The target was a NIPSNAP family protein from Dickeya: MMSVFQLRTYTLKTAAAASQYAEIWYRHIESLKLFHIATHGVFRPQENDRQVVALVSYADGVDIQATTLAYMSSDAFHADMAGFEMAMIENVEETQLVALPASPLQ

The starting binder was a nanobody: EVQLLESGGGEVQPGGSLRLSCAASGFTFDKYMDSWYRQAPGKQREWVSHILQDGSTKYAESVKGRFTISRDNAKNTLYLQMSSLRAEDTAVYYCARFLFPPPTSRSVWGQGTLVTVKP

Structure prediction before any mutation:
């Protein structure tokens, strides 16, 4: 059984919105646990101040789209996003990853 | 490409009712969630309600029991039936569709329709 990793790149309409959303990720780390989603890192690209990047993982066999929908429709998500303008999230690029056998992160 | 257009806003007395419509044009290929948001003057845009493709709904506590979200798939139109309106419901109402097609998730927003509940 292998975790499925996902690199999530959020592009915000402004640098200020990206800074706000980066702070929301402190709350997302905890709320995602309710959906059995582990956060392995949250980052700011050094050369793009409109982005936030998160590396997460899901249990093997999980329907990621269904899980994302369930999370975004949850009370926990709405609480995390209180005070944040959702329209400022321009897009979310999602790269699914499988760890190589020698990878330290499995 | 999905485009959304709200209509049905207007002025109403406290206790009154309005039905908002959101006509969607274009095709949606994957999973999506339809939502209503609102923004009162000088405030941040806040979530009001959503409806999933399976018909399940959820509401913000402030509107629960007074607002009903629905969707007519044949007309590709989202509705918000608002009842027992209060002054605090005065806002520009926006519909949104959240799209989850791999490898990129995104949202589409309408331009908004104004609802004014007179004091």
């Amino acid at each position: 059984m292998m975790s499925v990793f996902q690199l999530r790149t959020y592009t915000l309409k402004t640098a200020a919105a990206a800074s706000q959303y980066a702070e929301i990720w402190y709350r997302h780390i905890e709320s995602l646990k309710l959906f059995h989603i582990a956060t392995h890192g949250v980052f700011r690209p050094q050369e793009n101040d409109r982005q936030v990047v998160a590396l997460v993982s899901y249990a093997d066999g999980v329907d990621i789209q269904a899980t994302t929908l369930a999370y975004m429709s949850s009370d926990a998500f709405h609480a995390d996003m209180a005070g944040f303008e959702m329209a400022m999230i321009e897009n979310v690029e999602e790269t699914q990853l499988v760890a190589l056998p020698a990878s330290p992160l499995q | 490409e999905v485009q959304l257009l709200e209509s049905g806003g207007g002025e109403v007395q406290p206790g009154g009712s309005l039905r908002l419509s959101c006509a969607a044009s274009g095709f949606t290929f994957d999973k999506y969630m339809d939502s209503w948001y609102r923004q009162a003057p000088g405030k941040q845009r806040e979530w009001v309600s959503h409806i999933l493709q399976d018909g399940s709904t959820k509401y913000a506590e402030s509107v629960k029991g007074r607002f009903t979200i629905s969707r007519d798939n044949a007309k590709n139109t989202l509705y918000l039936q608002m009842s027992s309106l209060r002054a605090e419901d005065t806002a520009v109402y926006y519909c949104a569709r959240f799209l989850f097609p791999p490898p990129t998730s995104r949202s589409v927003w309408g331009q908004g329709t104004l609802v004014t509940v007179k004091p």

The site combined a helical face (target Gln65, Leu69, Met72 and Ser73), a nearby patch around target Met86, and a strand edge from target Asn91 to Glu94. The nanobody met the helices with its three CDRs and part of its framework, while CDR3 also paired with the strand. Numbering is sequential along each chain, without an antibody scheme. All structures and outcomes here were computed, and none was measured.

## Candidate 1: Phe98→Trp/Thr104→Gln

In CDR3, Phe98 lay against target Met72 and Met86, and Thr104 against target Asn91. Once both were replaced, the binder was predicted to grip about as tightly as the starting design, which remained the reference, the best design so far. Trp98 kept both methionines and Gln104 moved to target Glu93, suggesting some tolerance at each position.

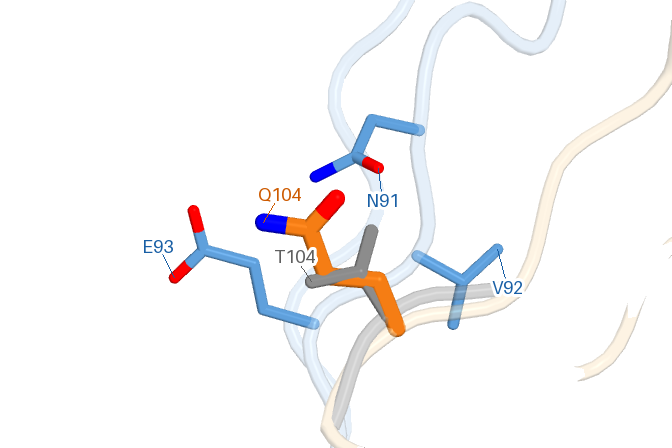
Thr104→Gln beside target Asn91, Val92 and Glu93, with the old side chain gray, the new one orange and the target blue. Only one of the repeated predictions is pictured each time, with dashes for its possible hydrogen bonds; the text goes by what most predictions agree on, which may be fewer bonds.

## Candidate 2: Lys58→Pro/Pro103→Asn/Thr104→Val/Ser107→Arg

Lys58 in CDR2 formed a salt bridge with target Asp75. In CDR3, Pro103 paired its backbone with target Glu94, Thr104 touched target Asn91, and Ser107 grazed target Ile89. With these edits, the binder was expected to bind far less tightly. It could not be placed reliably, so blaming the missing lysine charge would be a guess.

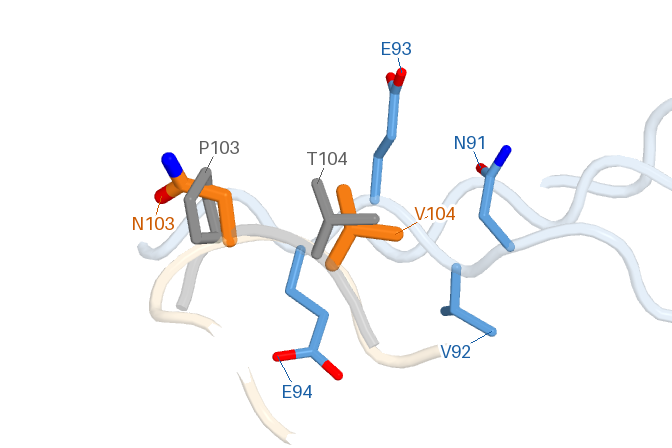
Pro103→Asn/Thr104→Val laid onto the reference pose, near target Asn91 to Glu94.

## Candidate 3: Pro102→Gly

Pro102 in CDR3 rested on target Gln65. After the edit, predicted affinity was lower. Glycine only brushed target Gln65 and Glu94, so the ring had probably supplied useful packing or stiffness.

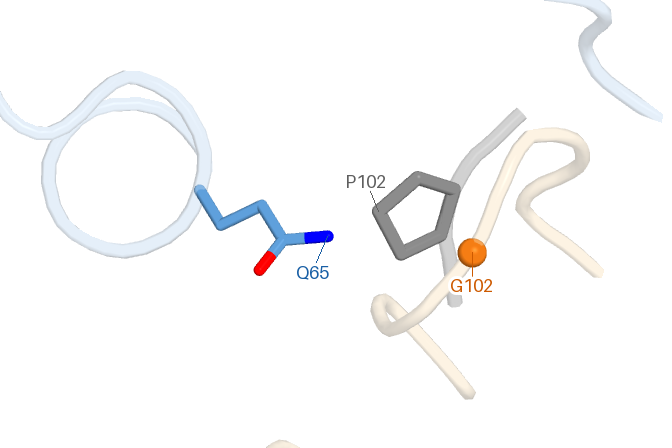
Pro102→Gly beside target Gln65.

## Candidate 4: Pro101→Ser/Pro103→Arg

Pro101 hardly reached target Gln65, while Pro103 made the backbone bond to target Glu94. With both changed, the modelled grip was tighter, and this became the reference.

Ser101 made a backbone hydrogen bond to target Gln65, and Arg103 kept the strand pairing. Binder Lys31 gained a salt bridge to target Asp63, though some packing against target Gln65 and Asn91 was lost. Removing two prolines may have let the loop settle better, but neither edit was tested alone.

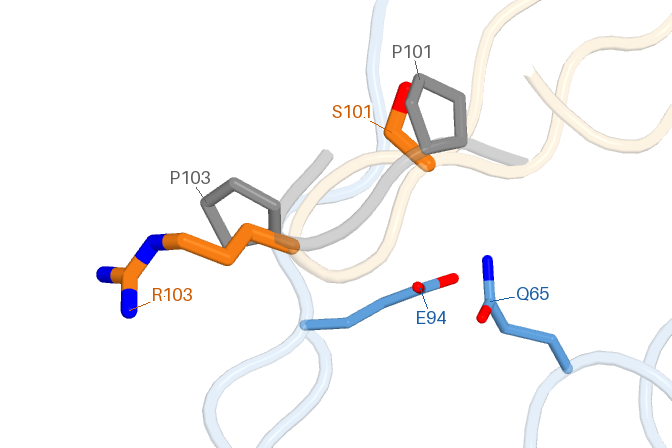
Pro101→Ser/Pro103→Arg with target Gln65 and Glu94.

## Candidate 5: Phe29→Ser/Lys31→Arg/Ser101→Pro/Arg103→Pro

In CDR1, Phe29 had no steady contact and Lys31 paired with target Asp63. Ser101 and Arg103 bonded to target Gln65 and Glu94. The edited binder was expected to bind much less tightly. Arg31 kept the salt bridge and Pro103 the strand pairing, but Pro101 lost its hydrogen bond. The restored prolines were plausible causes, though not isolated.

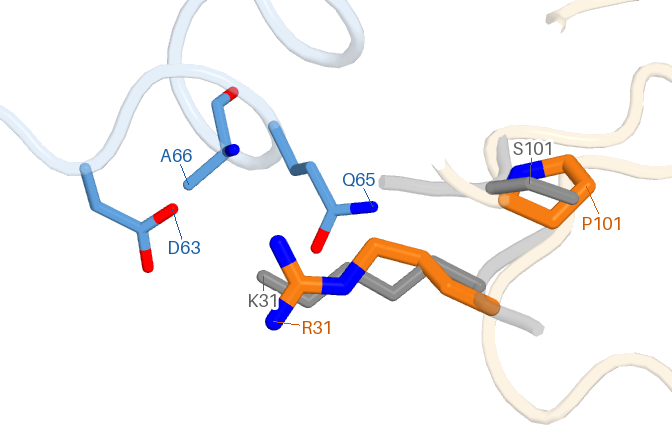
Lys31→Arg/Ser101→Pro near target Asp63, Gln65 and Ala66.

## Candidate 6: Ser107→Phe

Ser107, late in CDR3, only skimmed target Ile89. After this single edit, predicted affinity was much higher, and the candidate became the reference.

The new ring lay against target Met72 and Met86. Binder Phe98 shifted from target Met86 to Leu69, and binder Met33 gave up target Leu69 and Ser73. Flexible, nonpolar methionines mould well around aromatic rings, so better burial of this patch was the likely gain.

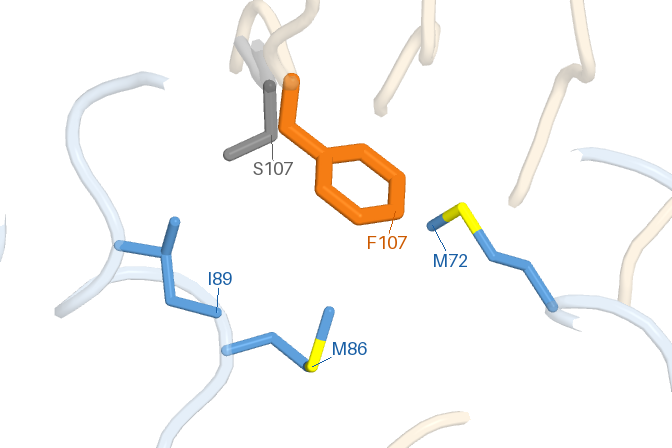
Ser107→Phe among target Met72, Met86 and Ile89.

## Candidate 7: Met33→Ser/Thr104→Tyr

Met33 in CDR1 now touched target Met72, and Thr104 touched target Glu93. Once they were edited, the predicted grip was far looser. Tyr104 reached target Asn91 and Glu93, but Ser33 barely met target Leu69, and binder Leu52 lost target Ser73. Shortening residue 33 probably left a gap over the helix.

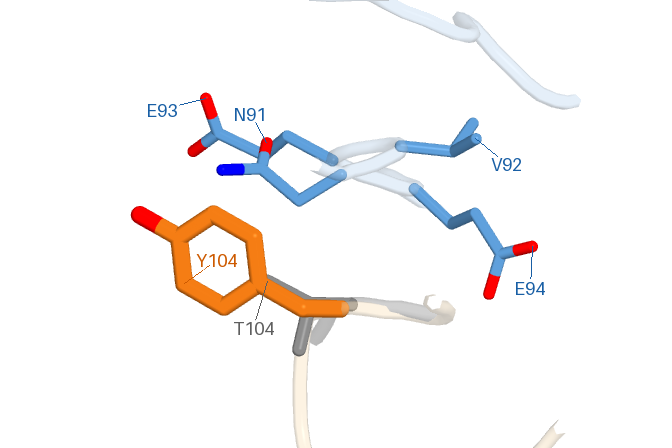
Thr104→Tyr along target Asn91 to Glu94.

## Candidate 8: Leu52→His/Phe100→Thr

Leu52 in CDR2 sat on target Ser73, and Phe100 in CDR3 covered target Gln65, Thr68 and Leu69. With this pair, binding was expected to be far weaker. His52 moved to target Leu69, and Thr100 lost target Thr68. More polar side chains presumably covered the helix less well.

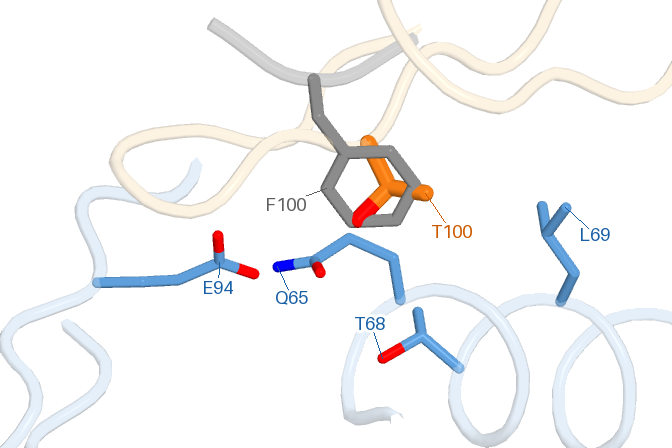
Phe100→Thr with target Gln65, Thr68, Leu69 and Glu94.

## Candidate 9: Phe98→Tyr/Phe100→Leu

Phe98 contacted target Leu69 and Met72, and Phe100 target Gln65, Thr68 and Leu69. After the edits, computed affinity was lower. Tyr98 lost target Leu69, while Leu100 kept its partners and, like binder Ser101, made a backbone bond to target Gln65. Those bonds apparently did not make up for the altered aromatic packing.

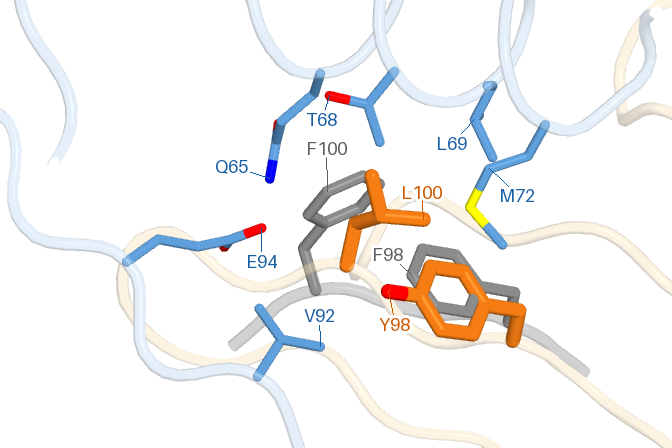
Phe98→Tyr/Phe100→Leu against target Gln65, Thr68, Leu69 and Met72.

## Candidate 10: Lys31→Phe

Lys31 paired with target Asp63 and lay along target Gln65 and Ala66. Once it became phenylalanine, the modelled grip was far looser. The ring touched target Gln65 and Leu69, but the salt bridge was gone, which likely explained the drop.

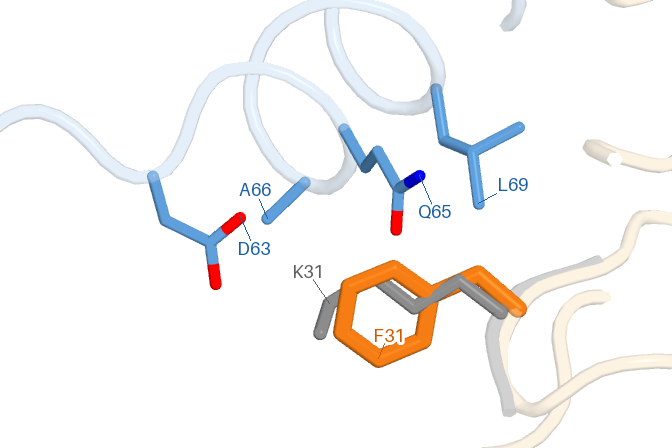
Lys31→Phe near target Asp63, Gln65, Ala66 and Leu69.

## Candidate 11: Lys31→Arg

The same lysine, the partner of target Asp63, became arginine. The binder was expected to bind about as tightly, and the reference kept lysine. Arg31 retained the salt bridge and touched target Gln65, suggesting that charge mattered more than exact shape.

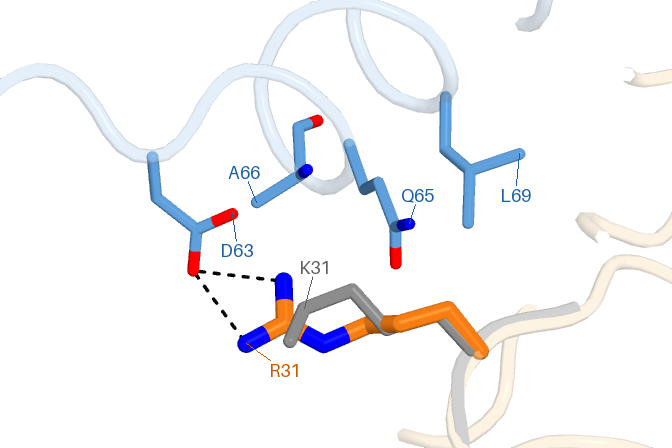
Lys31→Arg near target Asp63, Gln65, Ala66 and Leu69.

## Candidate 12: Phe29→Ser/Asp30→Ser/Leu99→Gly/Arg103→Gly

Phe29 and Leu99 had no steady contacts, Asp30 grazed target Gln65, and Arg103 held target Glu94 through its backbone. After these edits, predicted affinity was higher, and all four entered the reference.

Gly103 kept the backbone bond, while the other three made no lasting contact. Binder Met33 regained target Ser73, and binder Thr104 eased off target Glu93. These small shifts did not clearly explain the gain.

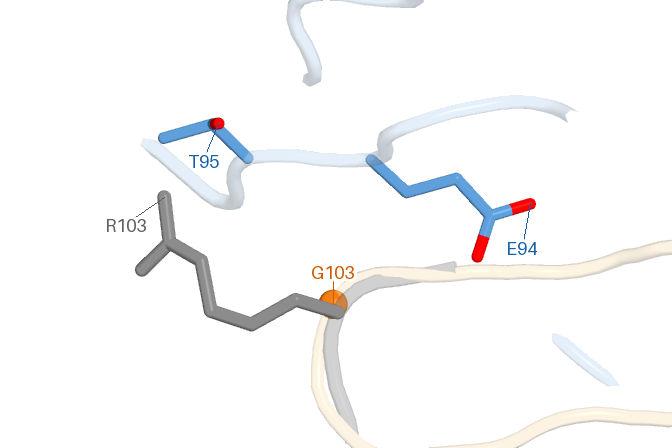
Arg103→Gly beside target Glu94 and Thr95.

## Candidate 13: Met33→Tyr/Leu52→Tyr/Phe100→Leu/Thr104→Phe

Met33 touched target Met72 and Ser73, Leu52 shared that serine, Phe100 covered target Gln65, Thr68 and Leu69, and Thr104 skimmed the strand. With all four replaced, the predicted grip was much looser. Tyr52 hydrogen-bonded to target Met72 and His78, but the pose shifted and binder Lys31 lost its salt bridge. The added bulk may have pushed the nanobody out of position.

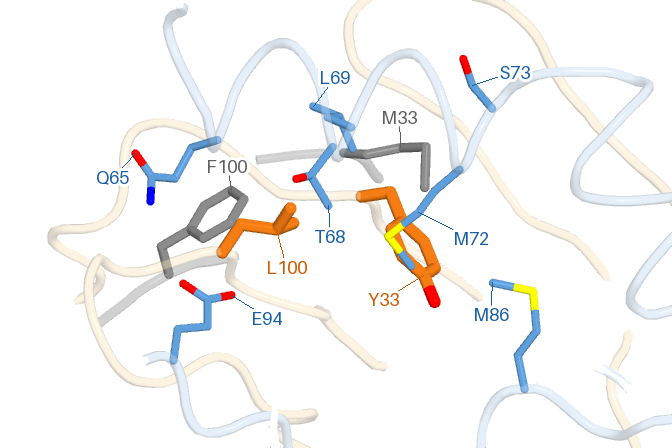
Met33→Tyr/Phe100→Leu around target Gln65, Leu69, Met72 and Met86.

## Candidate 14: Lys31→Leu/His50→Arg

Lys31 bridged to target Asp63, and His50 in CDR2 rested on target Ser73. With these edits, the binder was expected to bind far less tightly. Arg50 added a hydrogen bond to that serine's backbone. Leu31 kept target Gln65 and Ala66 but lacked the charge, again the likely cost.

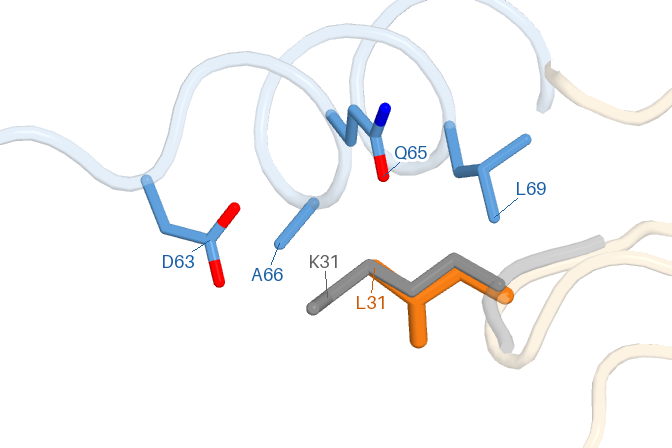
Lys31→Leu near target Asp63, Gln65, Ala66 and Leu69.

## Candidate 15: Ser30→Asp/Lys31→Tyr/Gly103→Pro/Phe107→Ser

Ser30 had no steady partner, whereas Lys31 held target Asp63, Gly103 target Glu94, and Phe107 target Met72 and Met86. After the edits, computed affinity was far lower. No reliable pose emerged, plausibly because the charge and the ring were removed together.

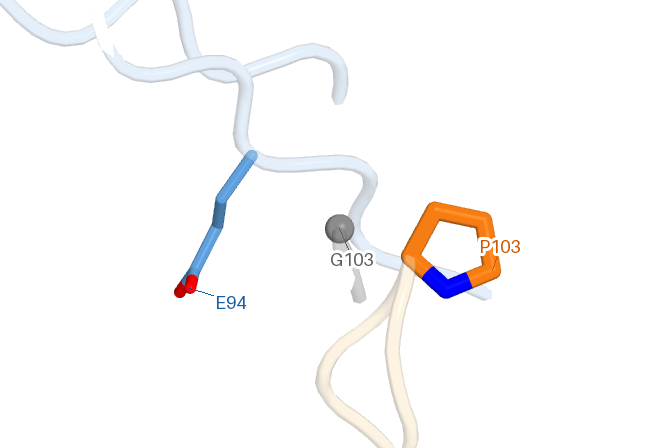
Gly103→Pro beside target Glu94.

## Candidate 16: Lys31→His/Phe100→Ser/Thr104→His/Ser105→Leu

Lys31 paired with target Asp63, Phe100 covered the helix, Thr104 skimmed the strand, and Ser105 hydrogen-bonded to target Val92 and Glu94. Once they were changed, the modelled grip was looser. His31 lost the salt bridge and Ser100 lost target Thr68. Leu105 gave up the bond to target Glu94 but kept its backbone pairing and nestled against target Thr68, Met72 and Val92, perhaps softening the loss.

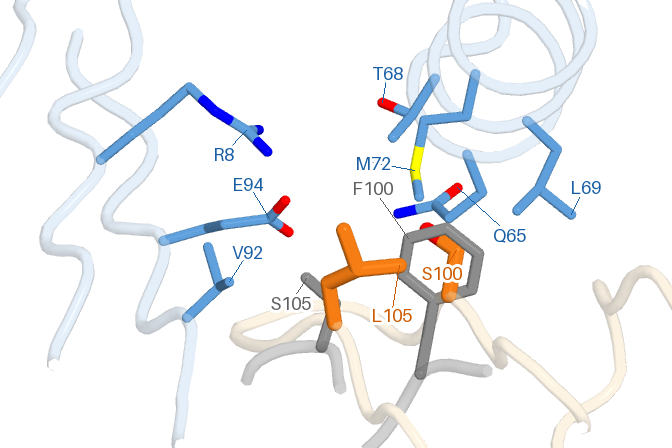
Phe100→Ser/Ser105→Leu among target Gln65, Thr68, Leu69, Met72, Val92 and Glu94.

## The resulting design

Candidate 12 was the best overall, predicted to bind far better than the start. It carried Phe29→Ser/Asp30→Ser/Leu99→Gly/Pro101→Ser/Pro103→Gly/Ser107→Phe.

Its sequence was: EVQLLESGGGEVQPGGSLRLSCAASGFTSSKYMDSWYRQAPGKQREWVSHILQDGSTKYAESVKGRFTISRDNAKNTLYLQMSSLRAEDTAVYYCARFGFSPGTSRFVWGQGTLVTVKP

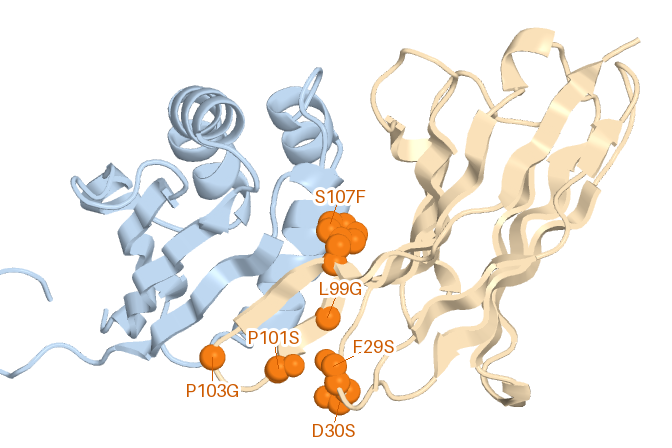
The final complex, with the target pale blue, the binder pale orange and side chains that differ from the start as orange spheres.

## What this target wanted

The predictions most clearly favored phenylalanine at binder position 107, against target Met72 and Met86, and lysine or arginine at binder position 31, opposite target Asp63. Single edits supported both.

Combined edits suggested keeping binder Met33, Leu52, Phe98 and Phe100 as a nonpolar cover for the helix, with tryptophan tolerated at 98. Binder positions 103 and 105 held the target strand through their backbones, and glycine sufficed at 103. The unedited framework residues Tyr37, Trp47 and Trp109 covered target His78, Met86 and Ala87.

The predictions disfavored an uncharged binder residue 31 and, in the starting loop, glycine at 102. With less certainty, they also disfavored small polar residues at 33 or 100, restoring prolines at 101 and 103, and adding several bulky rings at once. Extra hydrogen bonds did not rescue candidates that disturbed the salt bridge or the nonpolar cover.